Designing a minibinder against a DUF1893 domain-containing protein

The target is a DUF1893 domain-containing protein from unclassified Candidatus Bathyarchaeota.

Target sequence: MSRHLRELRERGLSLLIYDGEGGRVLYSSEEGGLKPLVEAVEAVGLERLRGCIVVDRVVGRAAALVAVYMGASEVHAVLMSWGAEGVLRRFGVPYSFLVETDYIRGRDGGPCPFEREVSGVEDPGEAYRRVKILFLRFSSR

Starting binder sequence: DEREREELIEKIEEIAGSIESQLGQPDPEPTAAERRRYEELRREFERRDRDPAELRRLLRSFVDFLHDVDARFDQ

Structure prediction before any mutation:
């Protein structure tokens, strides 16, 4: 088990983002789901996130595309989907996981809303825009 | 094999820790049904005579539950 996943567990967090040196936390959240990753982009900004190390409990294809958009240099997950691996491999981003799964499921057992939103999307910038729009819809409820 | 068994136990423990972290979040608060389901999974994992086939089934159950708990946050 990587030191990154150990730190995530010890702090009771769902998301930790480190700077490229790996010693400074740029963002953290106890909240699950994809929303904290969008919030990290908004709160920290792409310039500071460039080269970051993303450690997240659950990484699907949508999260992987956002991580690429952020300029992540590494992604580490407890649970990672096959689609996420495909994205990270395609963009040359080193990654690790403890357990893999076919896709990230939502409440109904099918793909979660964010996974559906980026279905067929290959461009990280487009993926981020769609994810942010969906996040804003959930927030307006 | 003993190596496989140890690896499965470590994976289940880490997935269980992820579930516990998410169930500890007060918003959204876990339902009583979610708490009971986790307690049942935990009891099954803590039984002694666990062979790799049983551990693989348990790992799938824990991962399935992590999906359910994680889905609470994207709604």
């Amino acid at each position: 088990m990587s030191r990154h996943l150990r730190e995530l567990r010890e702090r009771g967090l769902s998301l930790l983002i480190y700077d490229g040196e790996g010693g400074r936390v740029l963002y953290s959240s106890e909240e699950g789901g994809l929303k904290p990753l969008v919030e990290a982009v908004e709160a920290v900004g792409l310039e500071r996130l460039r080269g970051c190390i993303v450690v997240d409990r659950v990484v699907g294809r949508a999260a992987a595309l956002v991580a690429v958009y952020m300029g992540a240099s590494e992604v580490h997950a407890v649970l990672m989907s096959w689609g996420a691996e495909g994205v990270l491999r395609r963009f040359g981003v080193p990654y690790s996981f403890l357990v893999e799964t076919d896709y990230i499921r939502g409440r109904d057992g099918g793909p979660c809303p964010f996974e559906r939103e980026v279905s067929g999307v290959e461009d990280p910038g487009e993926a981020y825009r769609r994810v942010k729009i969906l996040f804003l819809r959930f927030s307006s409820r | 094999d003993e190596r496989e068994r140890e690896e499965l136990i470590e994976k289940i423990e880490e997935i269980a820790g992820s579930i516990e972290s998410q169930l500890g979040q007060p918003d959204p608060e876990p339902t009583a049904a979610e708490r009971r389901r986790y307690e049942e999974l935990r009891r099954e994992f803590e039984r002694r005579d666990r062979d790799p086939a049983e551990l693989r089934r348990l790992l799938r159950s824990f991962v399935d539950f992590l999906h359910d708990v994680d889905a609470r946050f994207d709604q």

All structures and outcomes described here come from computation, and none was measured in an experiment.

Trial 1 makes the edit K11L in the binder's first helix, where the lysine rests against target L98 and V99. The variant comes out far behind the starting design in the prediction, so the start remains the incumbent, the best design so far. Leucine touches only V99, and binder S18 loses its hydrogen bond to target R57. Lysine's long, flexible chain may cover this hydrophobic patch better than a shorter, branched one.

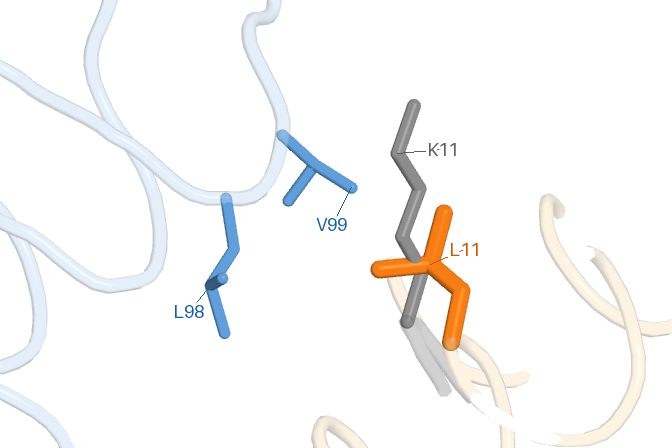
K11L beside target L98 and V99, with the old side chain in gray, the new one in orange and target residues in blue. Only one of the repeated predictions is pictured each time, with dashes for its possible hydrogen bonds; the text goes by what most predictions agree on, which may be fewer bonds.

Trial 2 tests S21V/R42M. Binder S21, in the first helix, hydrogen-bonds to the backbone of target G12, while R42, in the binder's second helix, has no lasting contact. The pair comes out ahead in the prediction and becomes the incumbent. Valine lies against target G12, L13 and R57, and binder E10 gains a hydrogen bond to the backbone of target M1. Since methionine stays off the interface, valine's nonpolar packing is the likelier cause, though neither edit is tested alone.

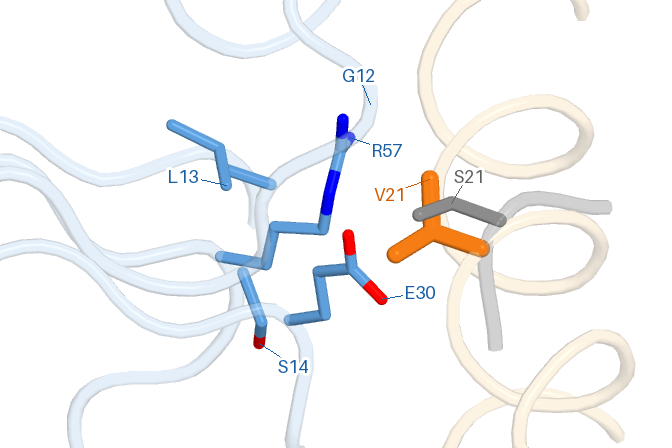
S21V among target G12, L13, S14, E30 and R57.

Trial 3 makes D74N in the binder's tail, where aspartate touches target G33, L34 and F114 and hydrogen-bonds to the L34 backbone. In the prediction it comes out ahead, and it is carried forward with S21V/R42M. Asparagine keeps that bond and the contacts with G33 and F114. A neutral amide probably costs less than a charged carboxylate to withdraw from water beside these nonpolar residues.

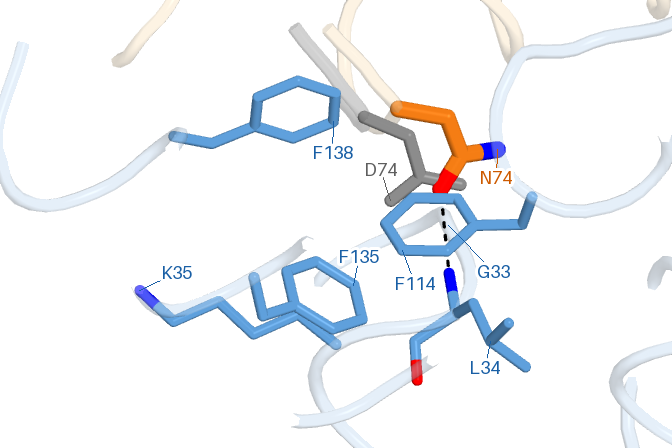
D74N with nearby target residues, including G33, L34 and F114.

Trial 4 tries E14H in the first helix. The glutamate lies against target M1, R9 and L98 and forms a salt bridge with R9. Histidine comes out behind the incumbent in the prediction. It keeps those neighbors and adds target L5, but the extra packing apparently does not repay the lost charge pair.

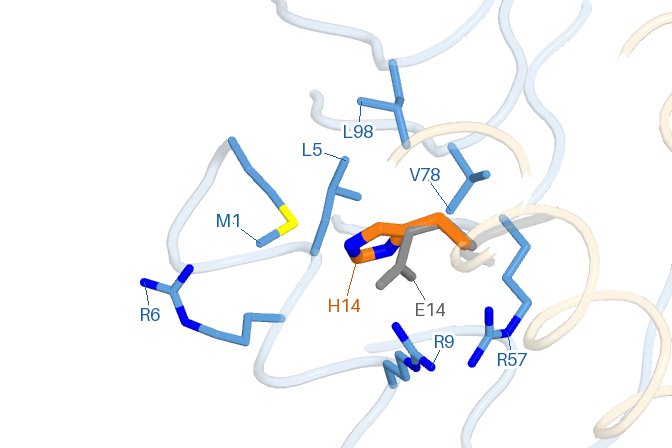
E14H near target M1, L5, R9 and L98.

Trial 5 replaces the same glutamate, the partner of target R9, through E14K. This design comes out far behind in the prediction. Lysine touches only target L98, and binder S18 loses its bond to target R57. Placing a positive charge near R9 probably turns an attraction into a repulsion, which would explain why lysine fares worse than histidine.

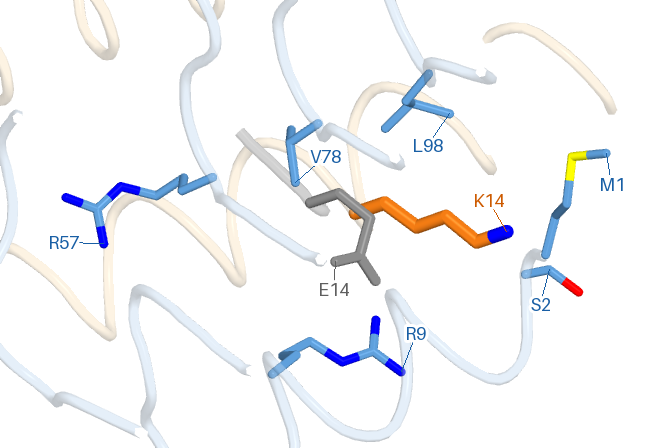
E14K near target M1, R9, R57 and L98.

Trial 6 moves to the third helix with D70E. The aspartate hydrogen-bonds to the backbone of target G33 and sits against target V58. In the prediction, glutamate comes out far behind. It retains both interactions, so its own contacts do not explain the drop. Its extra methylene may displace neighboring parts of the binder, as binder Q22 leaves target G32 and binder Q25 leaves target E31.

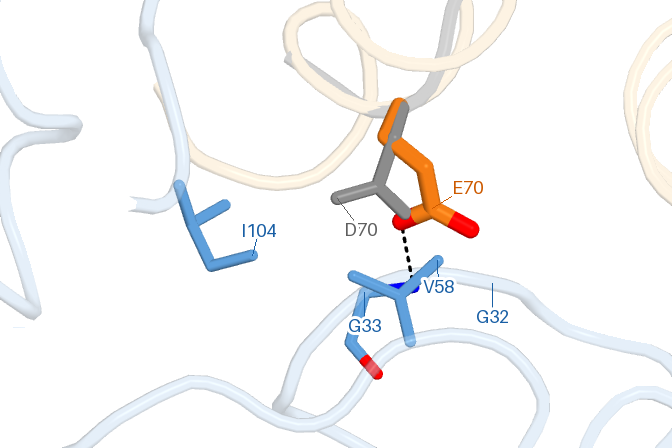
D70E beside target G32, G33, V58 and I104.

Trial 7 combines Q25A/N74L. Binder Q25, in the loop after the first helix, touches target E30 and E31 and hydrogen-bonds to the E30 backbone; binder N74 meets target G33 and F114 and bonds to the L34 backbone. The combination comes out behind in the prediction. Alanine makes no persistent contact, while leucine settles against target C112 and F114. Neither side chain can form a hydrogen bond, and either loss could be responsible.

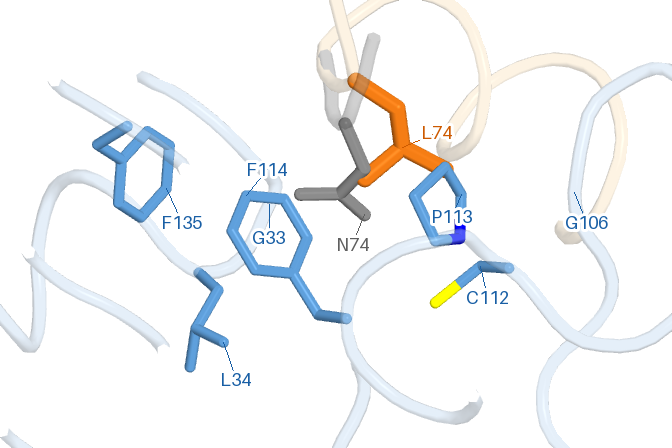
N74L with target residues including G33, L34, C112 and F114.

Trial 8 makes I15L in the first helix, where isoleucine fits against target V78 and V99. The edit comes out far behind in the prediction. Leucine trades V78 for target L98, and binder K11 loses its contact with V99. The two side chains are isomers, so the position of the branch seems to matter more than size.

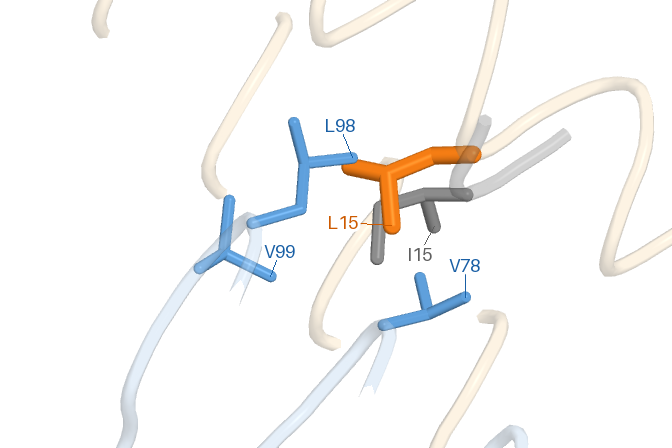
I15L against target V78, L98 and V99.

Trial 9 tests S18V/F73Y. Binder S18, in the first helix, hydrogen-bonds to target R57, and F73, in the third helix, covers target E31 and G32. Together the edits come out far behind in the prediction. Valine touches target R57 and V78 but lacks the bonding hydroxyl, while tyrosine keeps the old ring's contacts. Binder R72 also comes close to target R107. The lost bond and these like charges are both plausible costs.

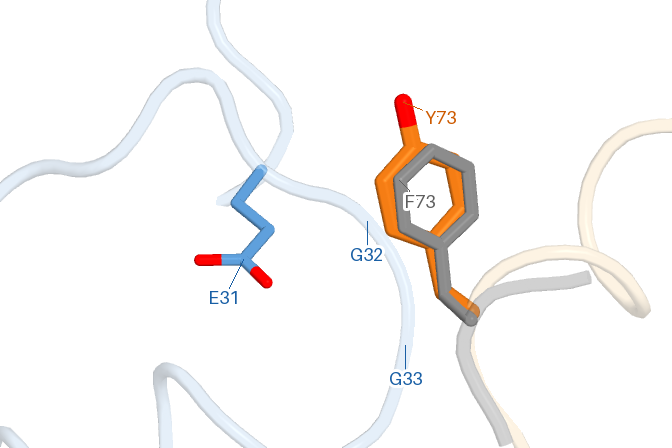
F73Y beside target E31, G32 and G33.

Trial 10 introduces Q25P/D70Y, replacing the binder residues that hydrogen-bond to the backbone at target E30 and G33, respectively. The prediction puts this pair far behind. Neither new residue stays in contact with the target, and binder N74 loses its bond to target L34. Proline may constrain the loop, and tyrosine may be too bulky for the space aspartate occupies.

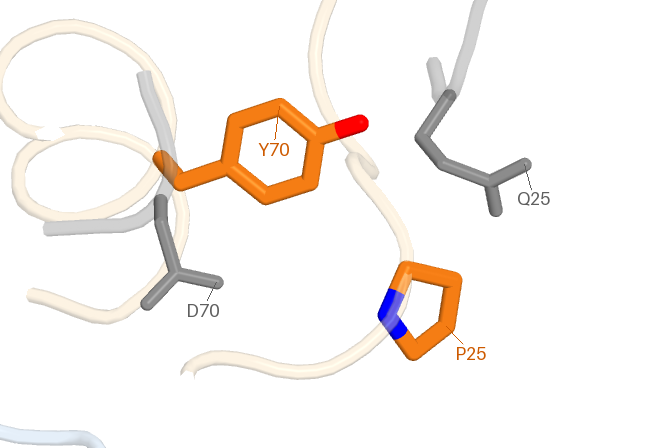
Q25P/D70Y, with the old binder overlaid on the new pose and no target residue near enough to draw.

Trial 11 makes Q22K/L66I. Binder Q22, in the first helix, touches target G32, and L66, in the third, spans target V58 and L79. The variant comes out far behind in the prediction. Lysine moves against target R57, and isoleucine keeps only V58. Charge repulsion, reduced hydrophobic packing or both could account for the result.

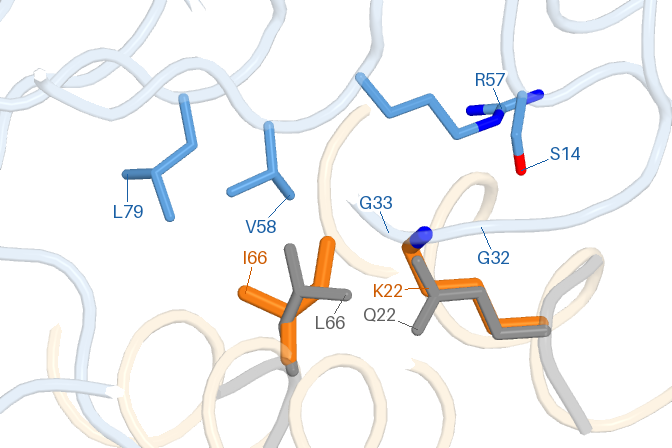
Q22K/L66I with target residues including G32, R57, V58 and L79.

Trial 12 tries Q25D alone, changing the glutamine that lies along target E30 and E31. It comes out behind in the prediction. Aspartate only grazes target E30, E31 and G32, and the backbone hydrogen bond disappears. It is shorter, lacks the amide donor and brings negative charge toward two glutamates, all of which probably count against it.

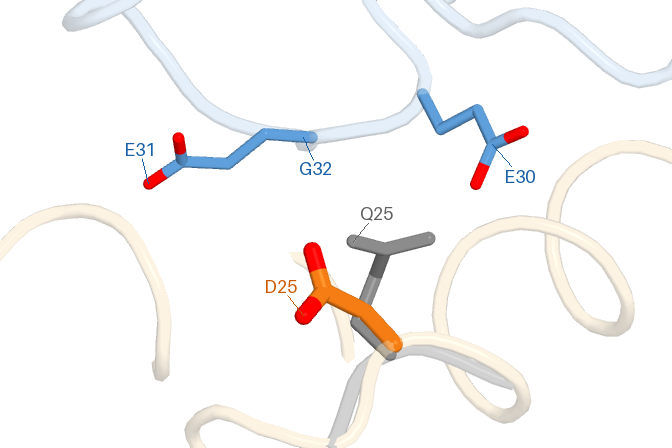
Q25D near target E30, E31 and G32.

Trial 13 tests Q22A/D70S, at the glutamine touching target G32 and the aspartate engaging target G33 and V58. In the prediction these edits come out far behind. Alanine loses contact, serine merely brushes V58, and the hydrogen bonds to the target backbone at G33 and L34 are gone. The smaller side chains seem unable to hold this target loop, though their separate effects are unknown.

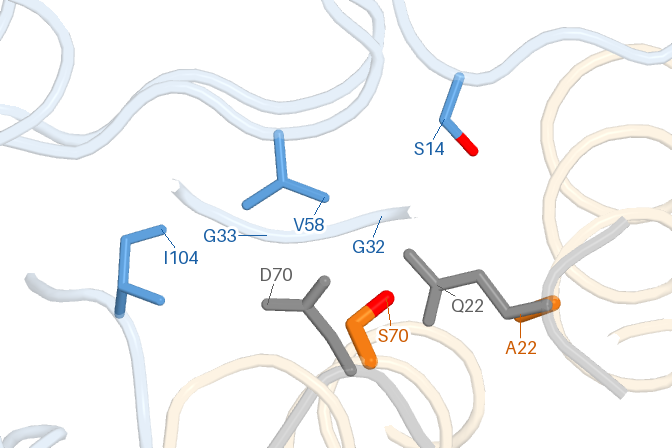
Q22A/D70S with target S14, G32, G33, V58 and I104.

Trial 14 makes Q25M/D70S, again exchanging the binder's hydrogen-bond partners for target E30 and G33. The design comes out far behind in the prediction. The binder shifts on the target, with methionine meeting target S14 and serine only skimming target V58 and L79. Binder E14 also loses its salt bridge. The original polar pair may help set the binder's position.

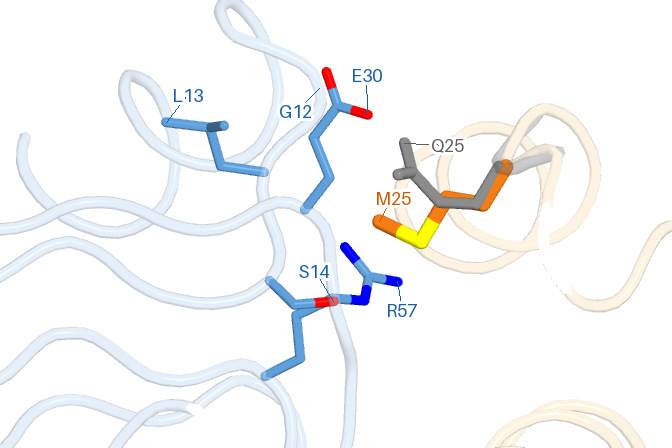
Q25M near target G12, L13, S14, E30 and R57, with the old binder overlaid on the new pose.

Trial 15 combines E14Y/V21T. Binder E14 pairs with target R9, and binder V21 rests on target G12. This combination comes out behind in the prediction. Tyrosine spreads across target M1, L5, R9, V78 and L98 and hydrogen-bonds to the L5 backbone, while threonine keeps G12. The missing salt bridge or the added polarity at binder position 21 may outweigh the broader contact.

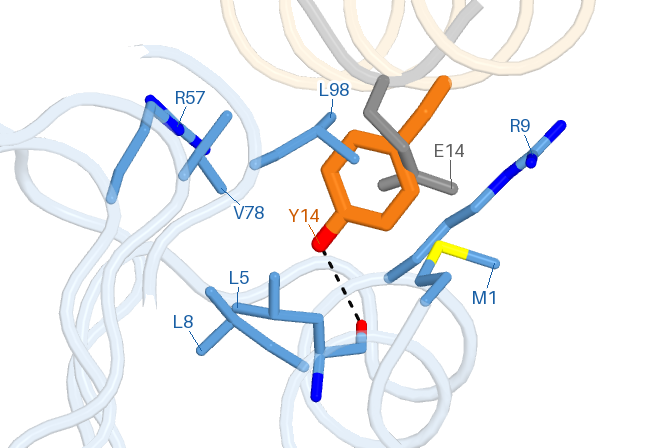
E14Y among target residues including M1, L5, R9, V78 and L98.

Trial 16 makes D70K, reversing the charge of the residue that bonds to target G33 and touches target V58. Lysine comes out far behind in the prediction. It keeps V58 but loses the bond, and binder Q22 and Q25 lose packing against the same target loop. As with glutamate, a longer side chain appears to fit poorly here.

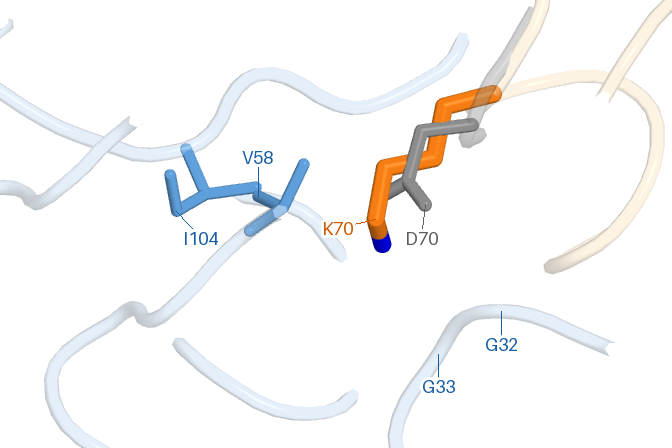
D70K beside target G32, G33, V58 and I104.

Trial 17 tests I15L/D64E. Binder I15 contacts target V78 and V99, while D64, in the third helix, has only a glancing contact with target R105. The prediction places the pair far behind. Leucine retains only V99, and glutamate finds no stable partner. Since I15L fares similarly alone, it is probably enough to explain the outcome.

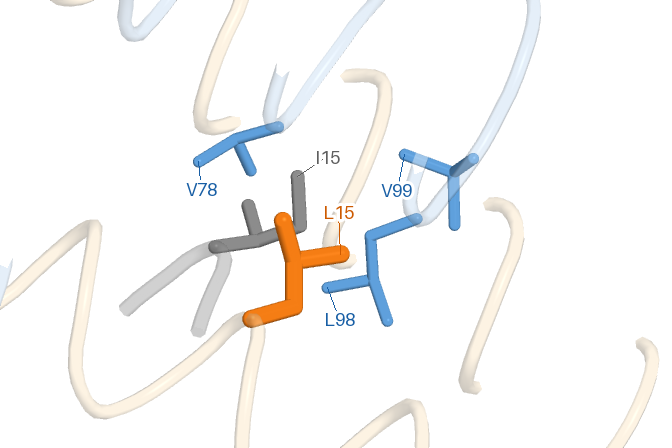
I15L with target V78, L98 and V99.

Trial 18 introduces E14A/Q22F, replacing the glutamate paired with target R9 and the glutamine touching target G32. The pair comes out ahead in the prediction and becomes the incumbent. Alanine gives up the salt bridge and scarcely reaches the target. Phenylalanine keeps G32 and extends to target R57 and V58, and binder F73 gains target G33. An aromatic ring suits both arginine's flat end and valine's nonpolar surface, so it may more than repay the lost bridge, but neither edit is isolated.

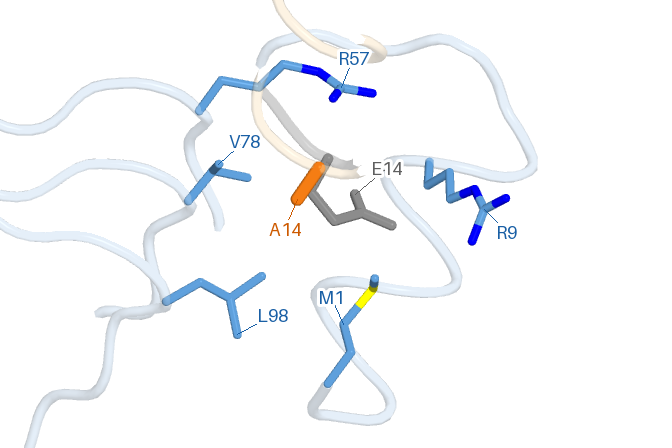
E14A near target M1, R9, R57, V78 and L98.

Trial 19 makes E7R, at a first-helix position with no sustained target contact. It comes out about level with the incumbent in the prediction and is not carried forward. Arginine also stays clear of the target, which probably explains why reversing the charge matters so little.

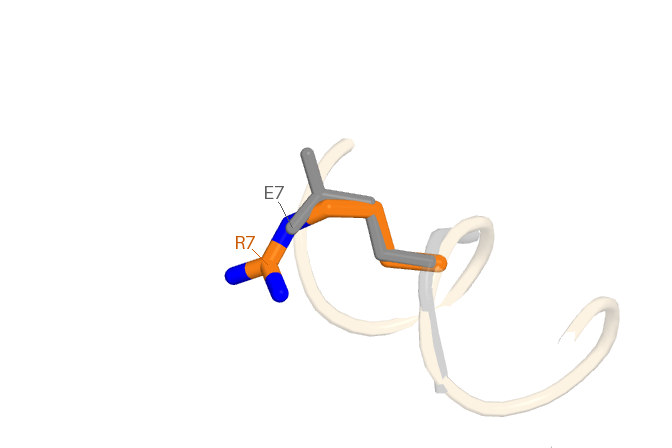
E7R, with no target residue near enough to draw.

The best design overall is that of trial 18, which carries E14A/S21V/Q22F/R42M/D74N. It comes out far ahead of the start in the prediction, and its interface is modelled with confidence.

Final binder sequence: DEREREELIEKIEAIAGSIEVFLGQPDPEPTAAERRRYEELMREFERRDRDPAELRRLLRSFVDFLHDVDARFNQ

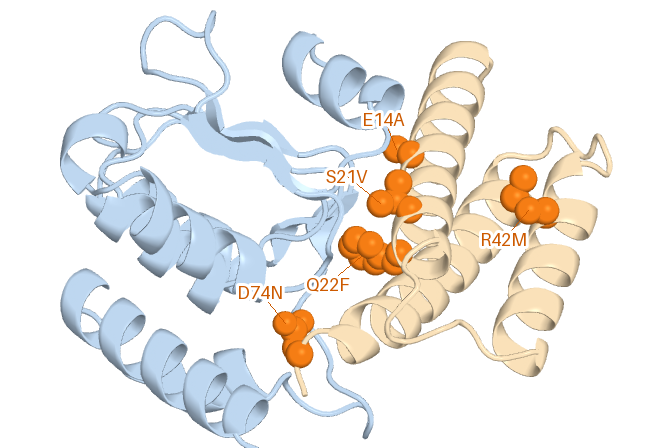
The final complex, with the target in pale blue, the binder in pale orange and side chains that differ from the start as orange spheres.

Along the binder's first helix, the predictions favor a long lysine at 11 and a beta-branched isoleucine at 15 against target V99, with leucine a poor substitute for either. They favor keeping serine at 18 to hydrogen-bond with target R57. Nonpolar residues follow, valine at 21 over target G12 and phenylalanine at 22 across target G32, R57 and V58, although the evidence at 18, 21 and 22 comes from paired edits. Binder position 14 can do without its salt bridge when alanine accompanies F22, but positive charge there is strongly disfavored.

Elsewhere on the binder, the predictions favor neutral amides at 25 and 74, which bond to the target backbone at E30 and L34. Binder position 70 is best left as aspartate beside target V58: every variant replacing it falls far behind, even though its bond to target G33 is not evident in the final model. Binder L66 supplies hydrophobic packing against target V58 and L79, and binder F73 lays a ring over target E31 to G33. Binder H67, A71 and Q75 engage the target stretch from T101 to R107, but their alternatives are untested. Overall, the predictions favor adding nonpolar contact while preserving side-chain shape and backbone hydrogen bonds, and avoiding like charges near the target's arginines and glutamates.